# Side-chain changes in a minibinder against an acyl carrier protein

The starting design was a 63-residue minibinder modelled with two helices lying against a mostly helical face of an acyl carrier protein from Alphaproteobacteria.

Target sequence: MTMEPSVIRQGLETIGMGPVRLNCALEGAELFGSAGLLNSLELVQFITALCELTRIDVEDFIHGGPEGLQGIFANVTALGSFLGTRLSMAMEA

Starting design: SPKNAAKIFTPEEVKEIRKYLVRYRKESKRKIKRLKASGGKKERERRILERRVEQLNKFLDEQ

The predicted pose of the binder on its target:
Amino acid sequence: MTMEPSVIRQGLETIGMGPVRLNCALEGAELFGSAGLLNSLELVQFITALCELTRIDVEDFIHGGPEGLQGIFANVTALGSFLGTRLSMAMEA
Amino acid sequence: SPKNAAKIFTPEEVKEIRKYLVRYRKESKRKIKRLKASGGKKERERRILERRVEQLNKFLDEQ
């Protein structure tokens, strides 16, 4: 359960997020949405970075279950919950 | 899938995302070649990238 903040930080750094925006994200700012830190392209870049860091399939993010992309990427807490569930499932494979 | 992306993103956004994914696929294929040339070291990393390229092929070629 504690691996997710490190992965989220690394993913955001990978797409070039500077320290001010990164700190806002880690403090709970909206990631994707009308006031989100990420635009559509940045979101996709972030997803590819997360897939590289976690071995989670791209399809799992895109089809995200009932939350959808906007729910998954609402903020780092929502994203952390999604990652925690999927990392457990990915390790079992 | 491209159909799910069309529900969330505008046509202009889909076009930009597709350009990025095409470039990302190309870079991934290049990395796979480098990993094969290294004599099979990092086989797990290579397999992950090959699966990712397969998923990108399905996504990008369905359009």

Below, target residues are marked as such, and all others are the binder's. Helix 1 laid E13, I17, Y20, L21 and Y24 along the stretch from target S40 to E52, while F9, in the preceding loop, rested on target F32 and S40. Helix 2 turned R44, I48, R51, R52 and Q55 toward target C51, R55 and D57.

All structures and binding effects here were computed, not observed in experiments. Each mutant was made from, and compared with, the best design so far, called the reference.

1. R52→Y was predicted to impair binding. The helix 2 arginine had lain against target C51 and hydrogen-bonded to its backbone, which a rigid aromatic side chain may have been unable to reproduce. The mutant could not be placed reliably on the target.

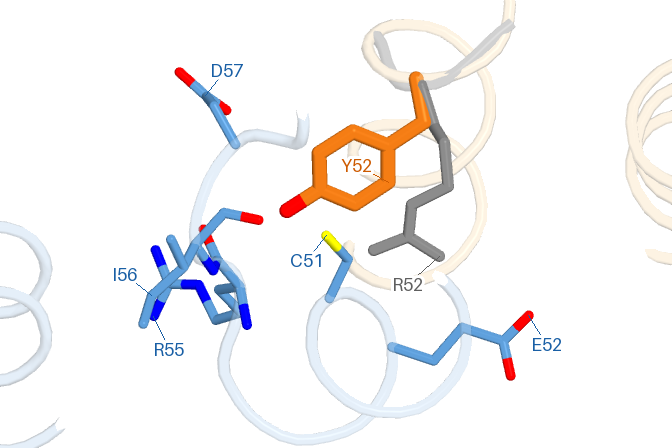
R52→Y laid onto the reference pose, with the old side chain gray, the new one orange and target C51, E52, R55, I56 and D57 blue. The close-ups each come from a single predicted structure, whose polar contacts are dashed; the description keeps to bonds found in a majority of the models.

2. Y20→Q underperformed in silico. From helix 1, the tyrosine had covered target L41, V44 and Q45 and hydrogen-bonded to target T48. The new pose was uncertain, but since glutamine can still form hydrogen bonds, the result suggested that a polar tip could not substitute for the ring.

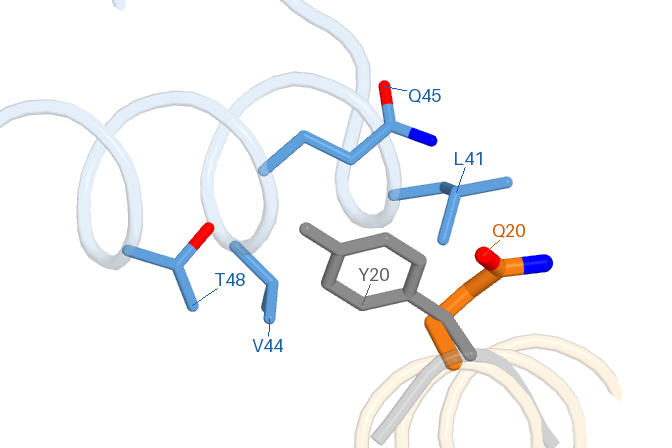
Y20→Q laid onto the reference pose, with target L41, V44, Q45 and T48.

3. The Y20→L mutant was predicted to bind worse, with no dependable pose. Leucine is chemically suited to target L41 and V44, but it is shorter than tyrosine and has no hydroxyl for target T48. Hydrophobicity alone seemed insufficient.

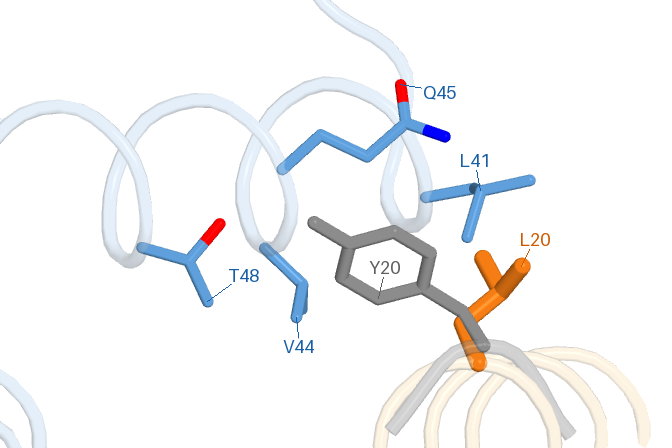
Y20→L superposed on the reference, beside target L41, V44, Q45 and T48.

4. I48→E left predicted binding about the same and was not kept. The helix 2 isoleucine had leaned on target R55. Glutamate could in principle trade that contact for a charge pair, but the model was too uncertain to show one.

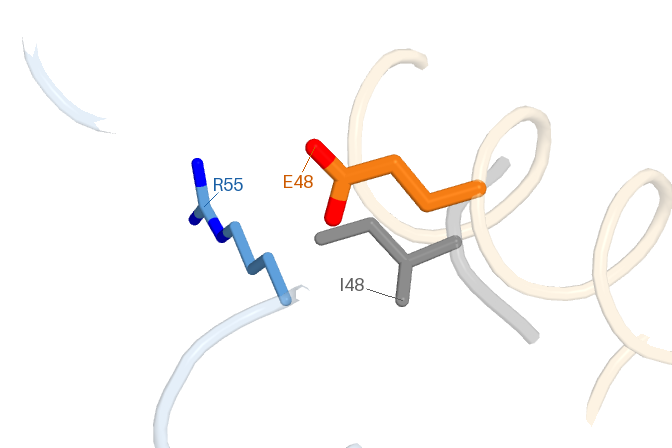
I48→E beside target R55.

5. S1→T made no appreciable difference in silico and was dropped. The N-terminal serine had only grazed target I62 and H63, and threonine held no lasting contact, so little appeared to depend on this position.

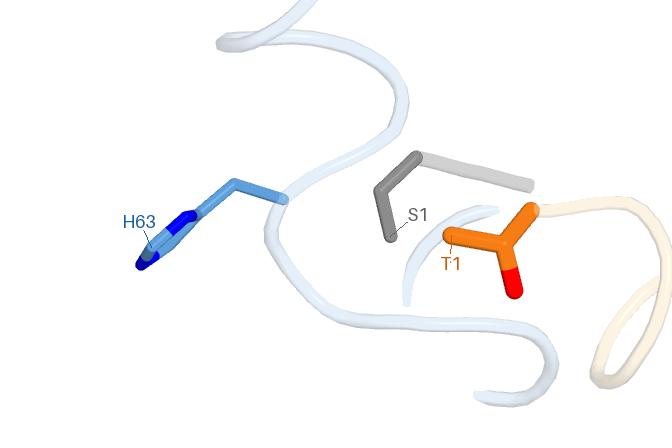
S1→T near target H63.

6. Y20→G was predicted to destabilize the complex, and its binding mode was unresolved. Glycine left no side chain to cover target L41, V44 and Q45 or to reach target T48. Its flexible backbone may also have loosened helix 1.

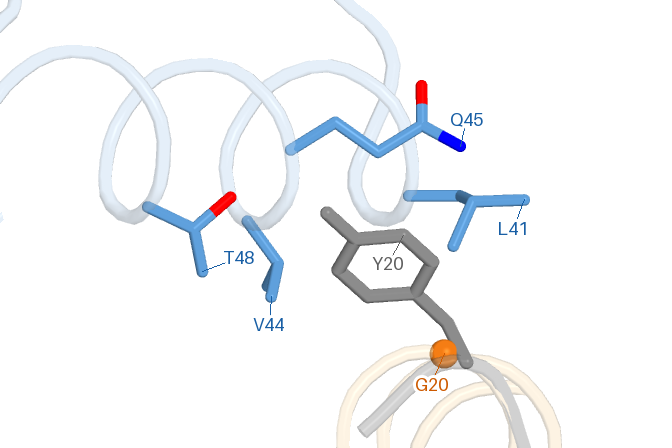
Y20→G laid onto the reference pose, with target L41, V44, Q45 and T48.

7. A37→L/V53→I was predicted to improve binding and became the reference. Neither loop position 37 nor helix 2 position 53 engaged the target steadily, before or after, so contacts did not explain the gain. Larger hydrophobic side chains might have firmed up the binder's own fold, but neither change was tested alone.

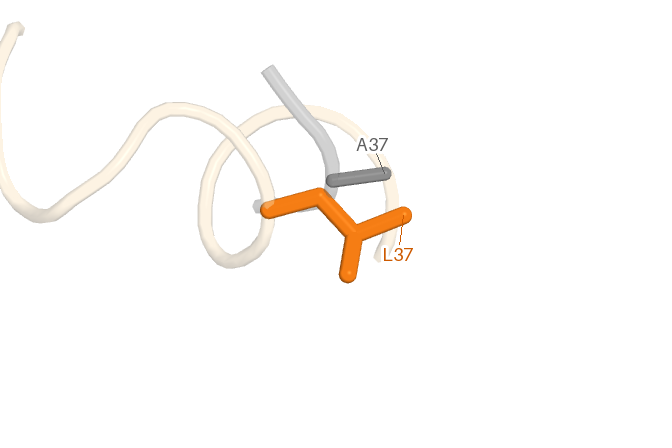
A37→L, with no target residue near enough to draw.

8. R44→Y performed on a par with the reference in silico and was not retained. The helix 2 arginine had sat near the like charge of target R55, whereas tyrosine packed against that residue. Replacing an apparent repulsion with a contact thus brought no clear benefit.

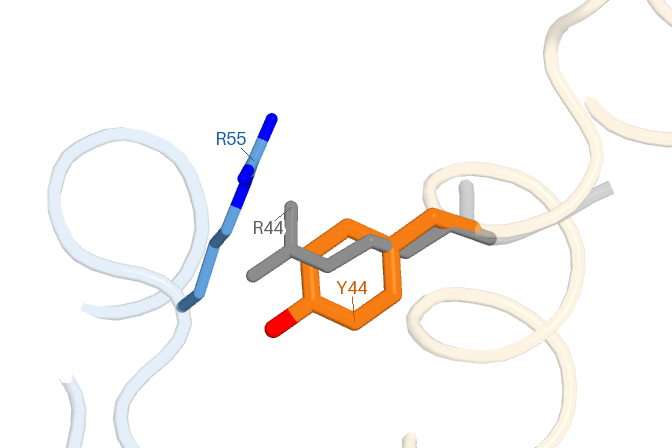
R44→Y beside target R55.

9. E13→Q/Y20→L was predicted to bind far worse and could not be positioned with confidence. E13 had touched and hydrogen-bonded to target S40, and glutamine kept its size but not its charge. Leucine again removed the ring over target L41, V44 and Q45 and the hydroxyl bonded to target T48. Because Y20→L alone had been tested on an earlier reference, the share of E13→Q remained unclear.

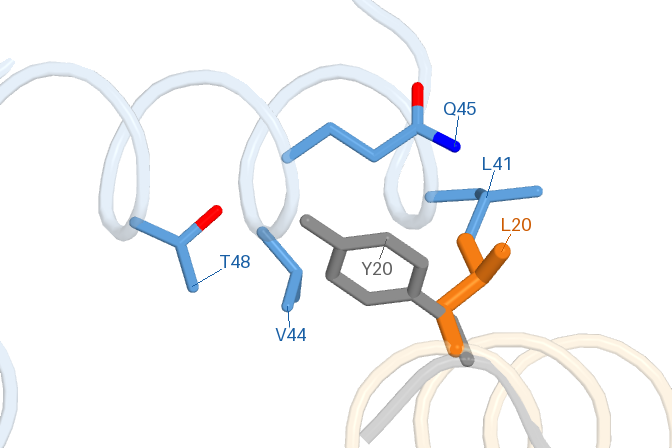
Y20→L from the double mutant, laid onto the reference pose with target L41, V44, Q45 and T48.

10. I8→E/Q55→E severely underperformed in silico, yielding no reliable pose. Loop residue I8 had rested on target F32 and P66, nonpolar partners ill suited to a carboxylate. Q55 had lain against target D57 and hydrogen-bonded to the backbone of target V58, so glutamate there risked repulsion from the aspartate. Either change, or both, could have been responsible.

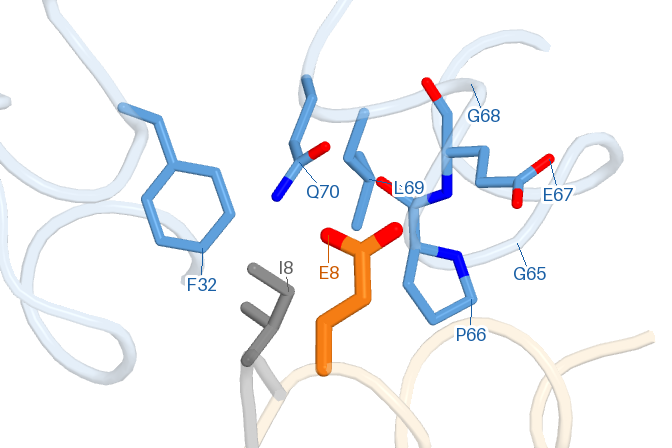
I8→E superposed on the reference, with target F32 and G65 through Q70.

11. R51→E was predicted to impair binding greatly. The helix 2 arginine had formed a salt bridge with target D57. Although the mutant's placement was uncertain, reversing the charge presumably turned that attraction into repulsion.

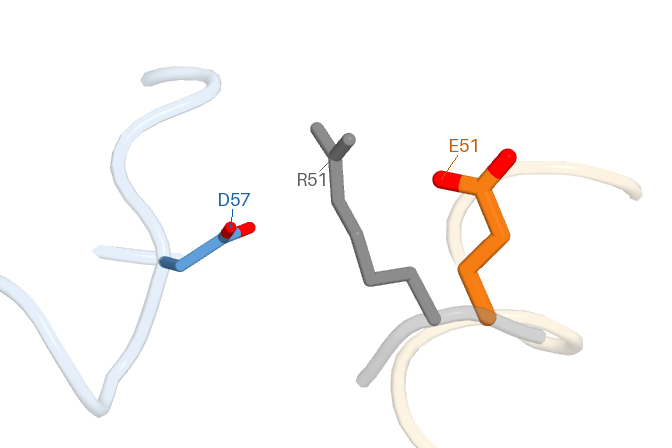
R51→E beside target D57.

12. With Y24→N, the complex was predicted to be strongly destabilized, and no trustworthy pose emerged. One helical turn beyond Y20, this tyrosine had lain across target T48 and E52 and hydrogen-bonded to the latter. Asparagine probably lacked both the surface and the reach to do the same.

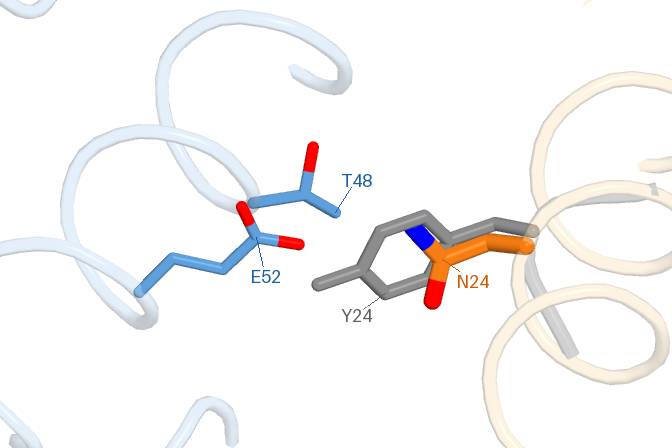
Y24→N laid onto the reference pose, with target T48 and E52.

13. S28→N outperformed the reference in silico and was carried forward. The helix 1 serine had made no steady contact, while asparagine brushed target E52. Elsewhere, binder R52 gained a salt bridge with that same glutamate, so the benefit may have been partly indirect.

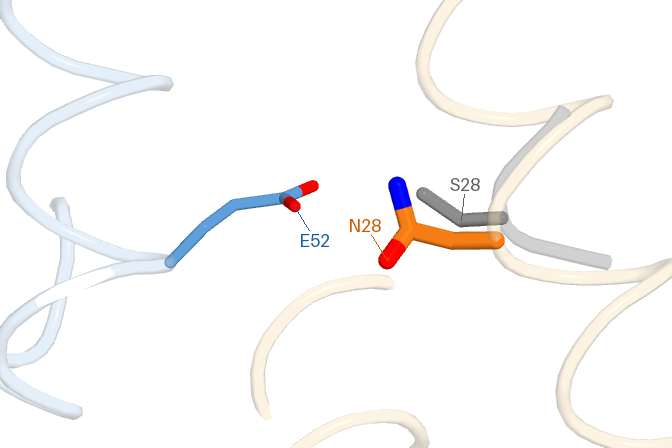
S28→N near target E52.

14. Much worse binding was predicted for R51→Y, whose pose remained undetermined. Arginine had both packed against target D57 and formed a salt bridge with it. As neutral tyrosine and acidic glutamate both fared poorly, loss of the positive charge was the likely common cause.

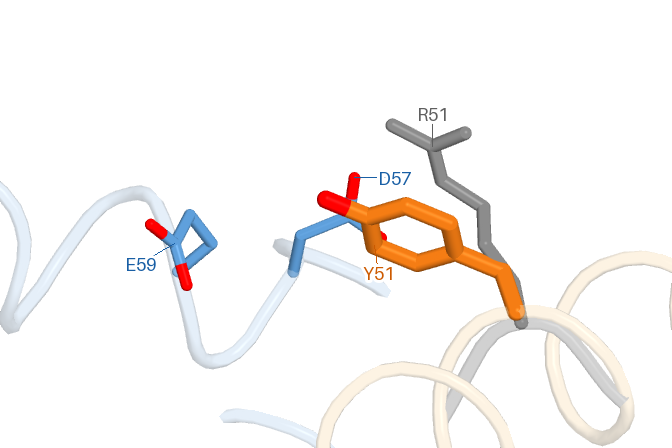
R51→Y superposed on the reference, with target D57 and E59.

15. G39→E was predicted to stabilize the complex greatly, and this mutant became the reference. Neither glycine nor glutamate held a steady target contact, but the interface shifted elsewhere. I8 gained packing with target Q70, F9 reached target V44, and E45 formed a salt bridge with target R55. Meanwhile, L21 left target V44, I48 left target R55, and K31 lost a salt bridge with target E52. Glutamate favors helices more than glycine does, so it may have steadied the start of helix 2 and altered how the binder sat.

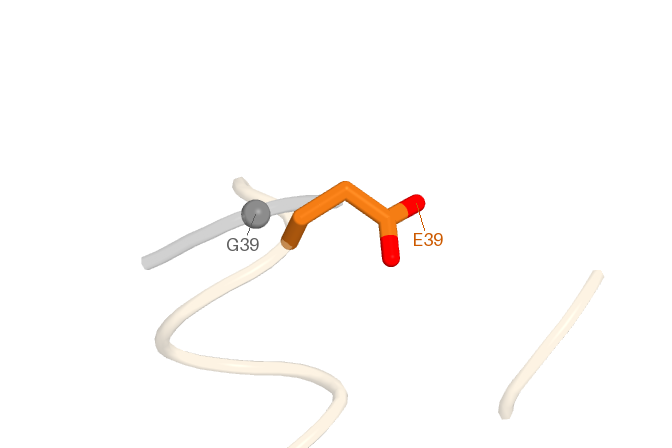
G39→E, with the old binder laid onto the new pose and no target residue near enough to draw.

16. R52→M had little effect on predicted binding and was not adopted. In this reference, arginine lay against target C51 and V58, close to the like charge of target R55. Methionine kept that packing and extended it to target T48, while R51 gained a salt bridge with target E59. Given the earlier loss with tyrosine, a long, flexible side chain may have mattered more here than charge.

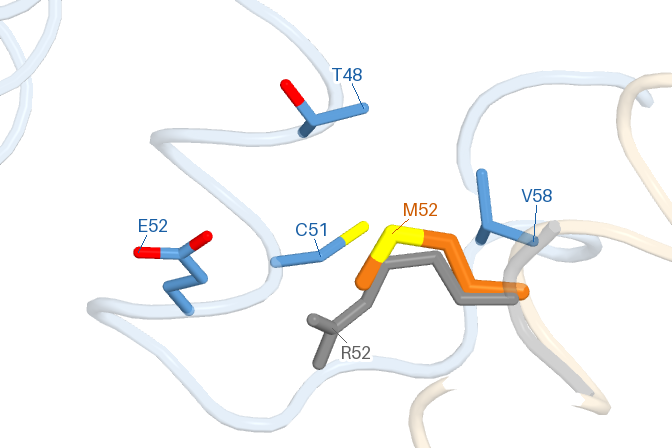
R52→M among target T48, C51, E52 and V58.

17. Y20→P/F59→V underperformed by a wide margin in silico and had no well-defined pose. Proline removed the tyrosine that spanned target L41, V44, Q45 and T48, and may have distorted helix 1. In helix 2, valine offered less surface than the phenylalanine that had covered target I62 and L69. The two effects could not be separated.

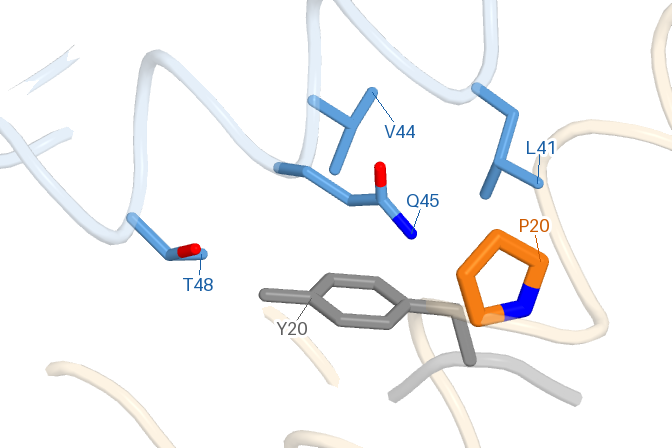
Y20→P laid onto the reference pose, with target L41, V44, Q45 and T48.

18. The L56→F mutant was predicted to bind about as well as the reference, which stayed in place. Phenylalanine preserved the helix 2 leucine's contacts with target V44 and V58 and added target I47 and T48. Q55 also gained hydrogen bonds to the backbone of target V58 and E59. The site accommodated the ring, but the contacts did not explain why no gain followed.

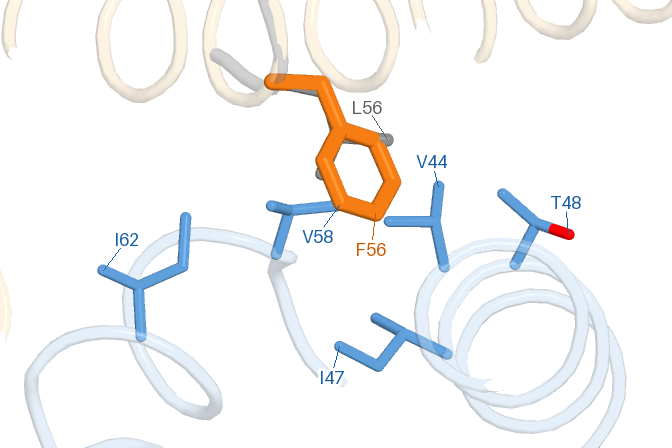
L56→F among target V44, I47, T48, V58 and I62.

19. Y20→K/L56→M was predicted to impair binding sharply, and the complex could not be modelled with confidence. Lysine put a charge where tyrosine had covered target L41, V44 and Q45, while methionine replaced the leucine on target V44 and V58. Earlier losses at position 20 made lysine the likelier cause, though neither change was isolated.

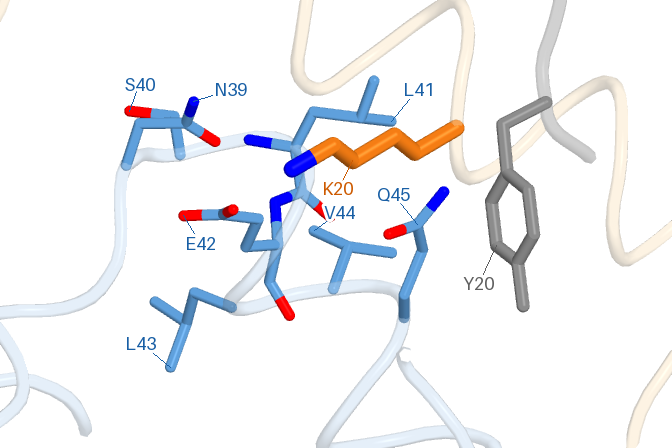
Y20→K superposed on the reference, with target N39 through Q45.

The best design overall was mutant 15, which carried S28→N/A37→L/G39→E/V53→I. It was predicted to bind far better than the starting design, with a confidently modelled interface.

Final design: SPKNAAKIFTPEEVKEIRKYLVRYRKENKRKIKRLKLSEGKKERERRILERRIEQLNKFLDEQ

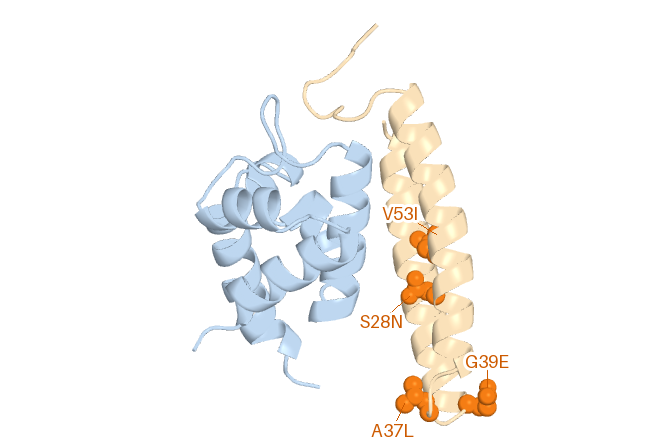
The final complex, with the target pale blue, the binder pale orange and side chains that differ from the start as orange spheres.

Against this target, the predictions favored tyrosines at binder positions 20 and 24, their rings lying along the target helix and their hydrogen bonds reaching target T48 and E52, respectively. They also favored arginine at 51, paired with target D57. Around these, the final model placed hydrophobic I8, F9, I17, L56 and F59 over a surface including target L41, V44, V58, I62 and L69. Polar links joined E13 to target S40, E45 to target R55 and Q55 to target D57. Most of these supporting positions were not tested singly, although 56 accepted phenylalanine, and nearby 52 accepted flexible methionine.

The predictions argued against replacing either tyrosine with a nonaromatic residue, removing the positive charge at 51, or placing tyrosine at 52. Acids introduced together at 8 and 55 were also disfavored, and extra contacts did not by themselves bring gains. All retained changes lay at positions with little or no target contact, so the predictions favored preserving the central interface while adjusting the scaffold around it, most notably with glutamate in place of glycine early in helix 2.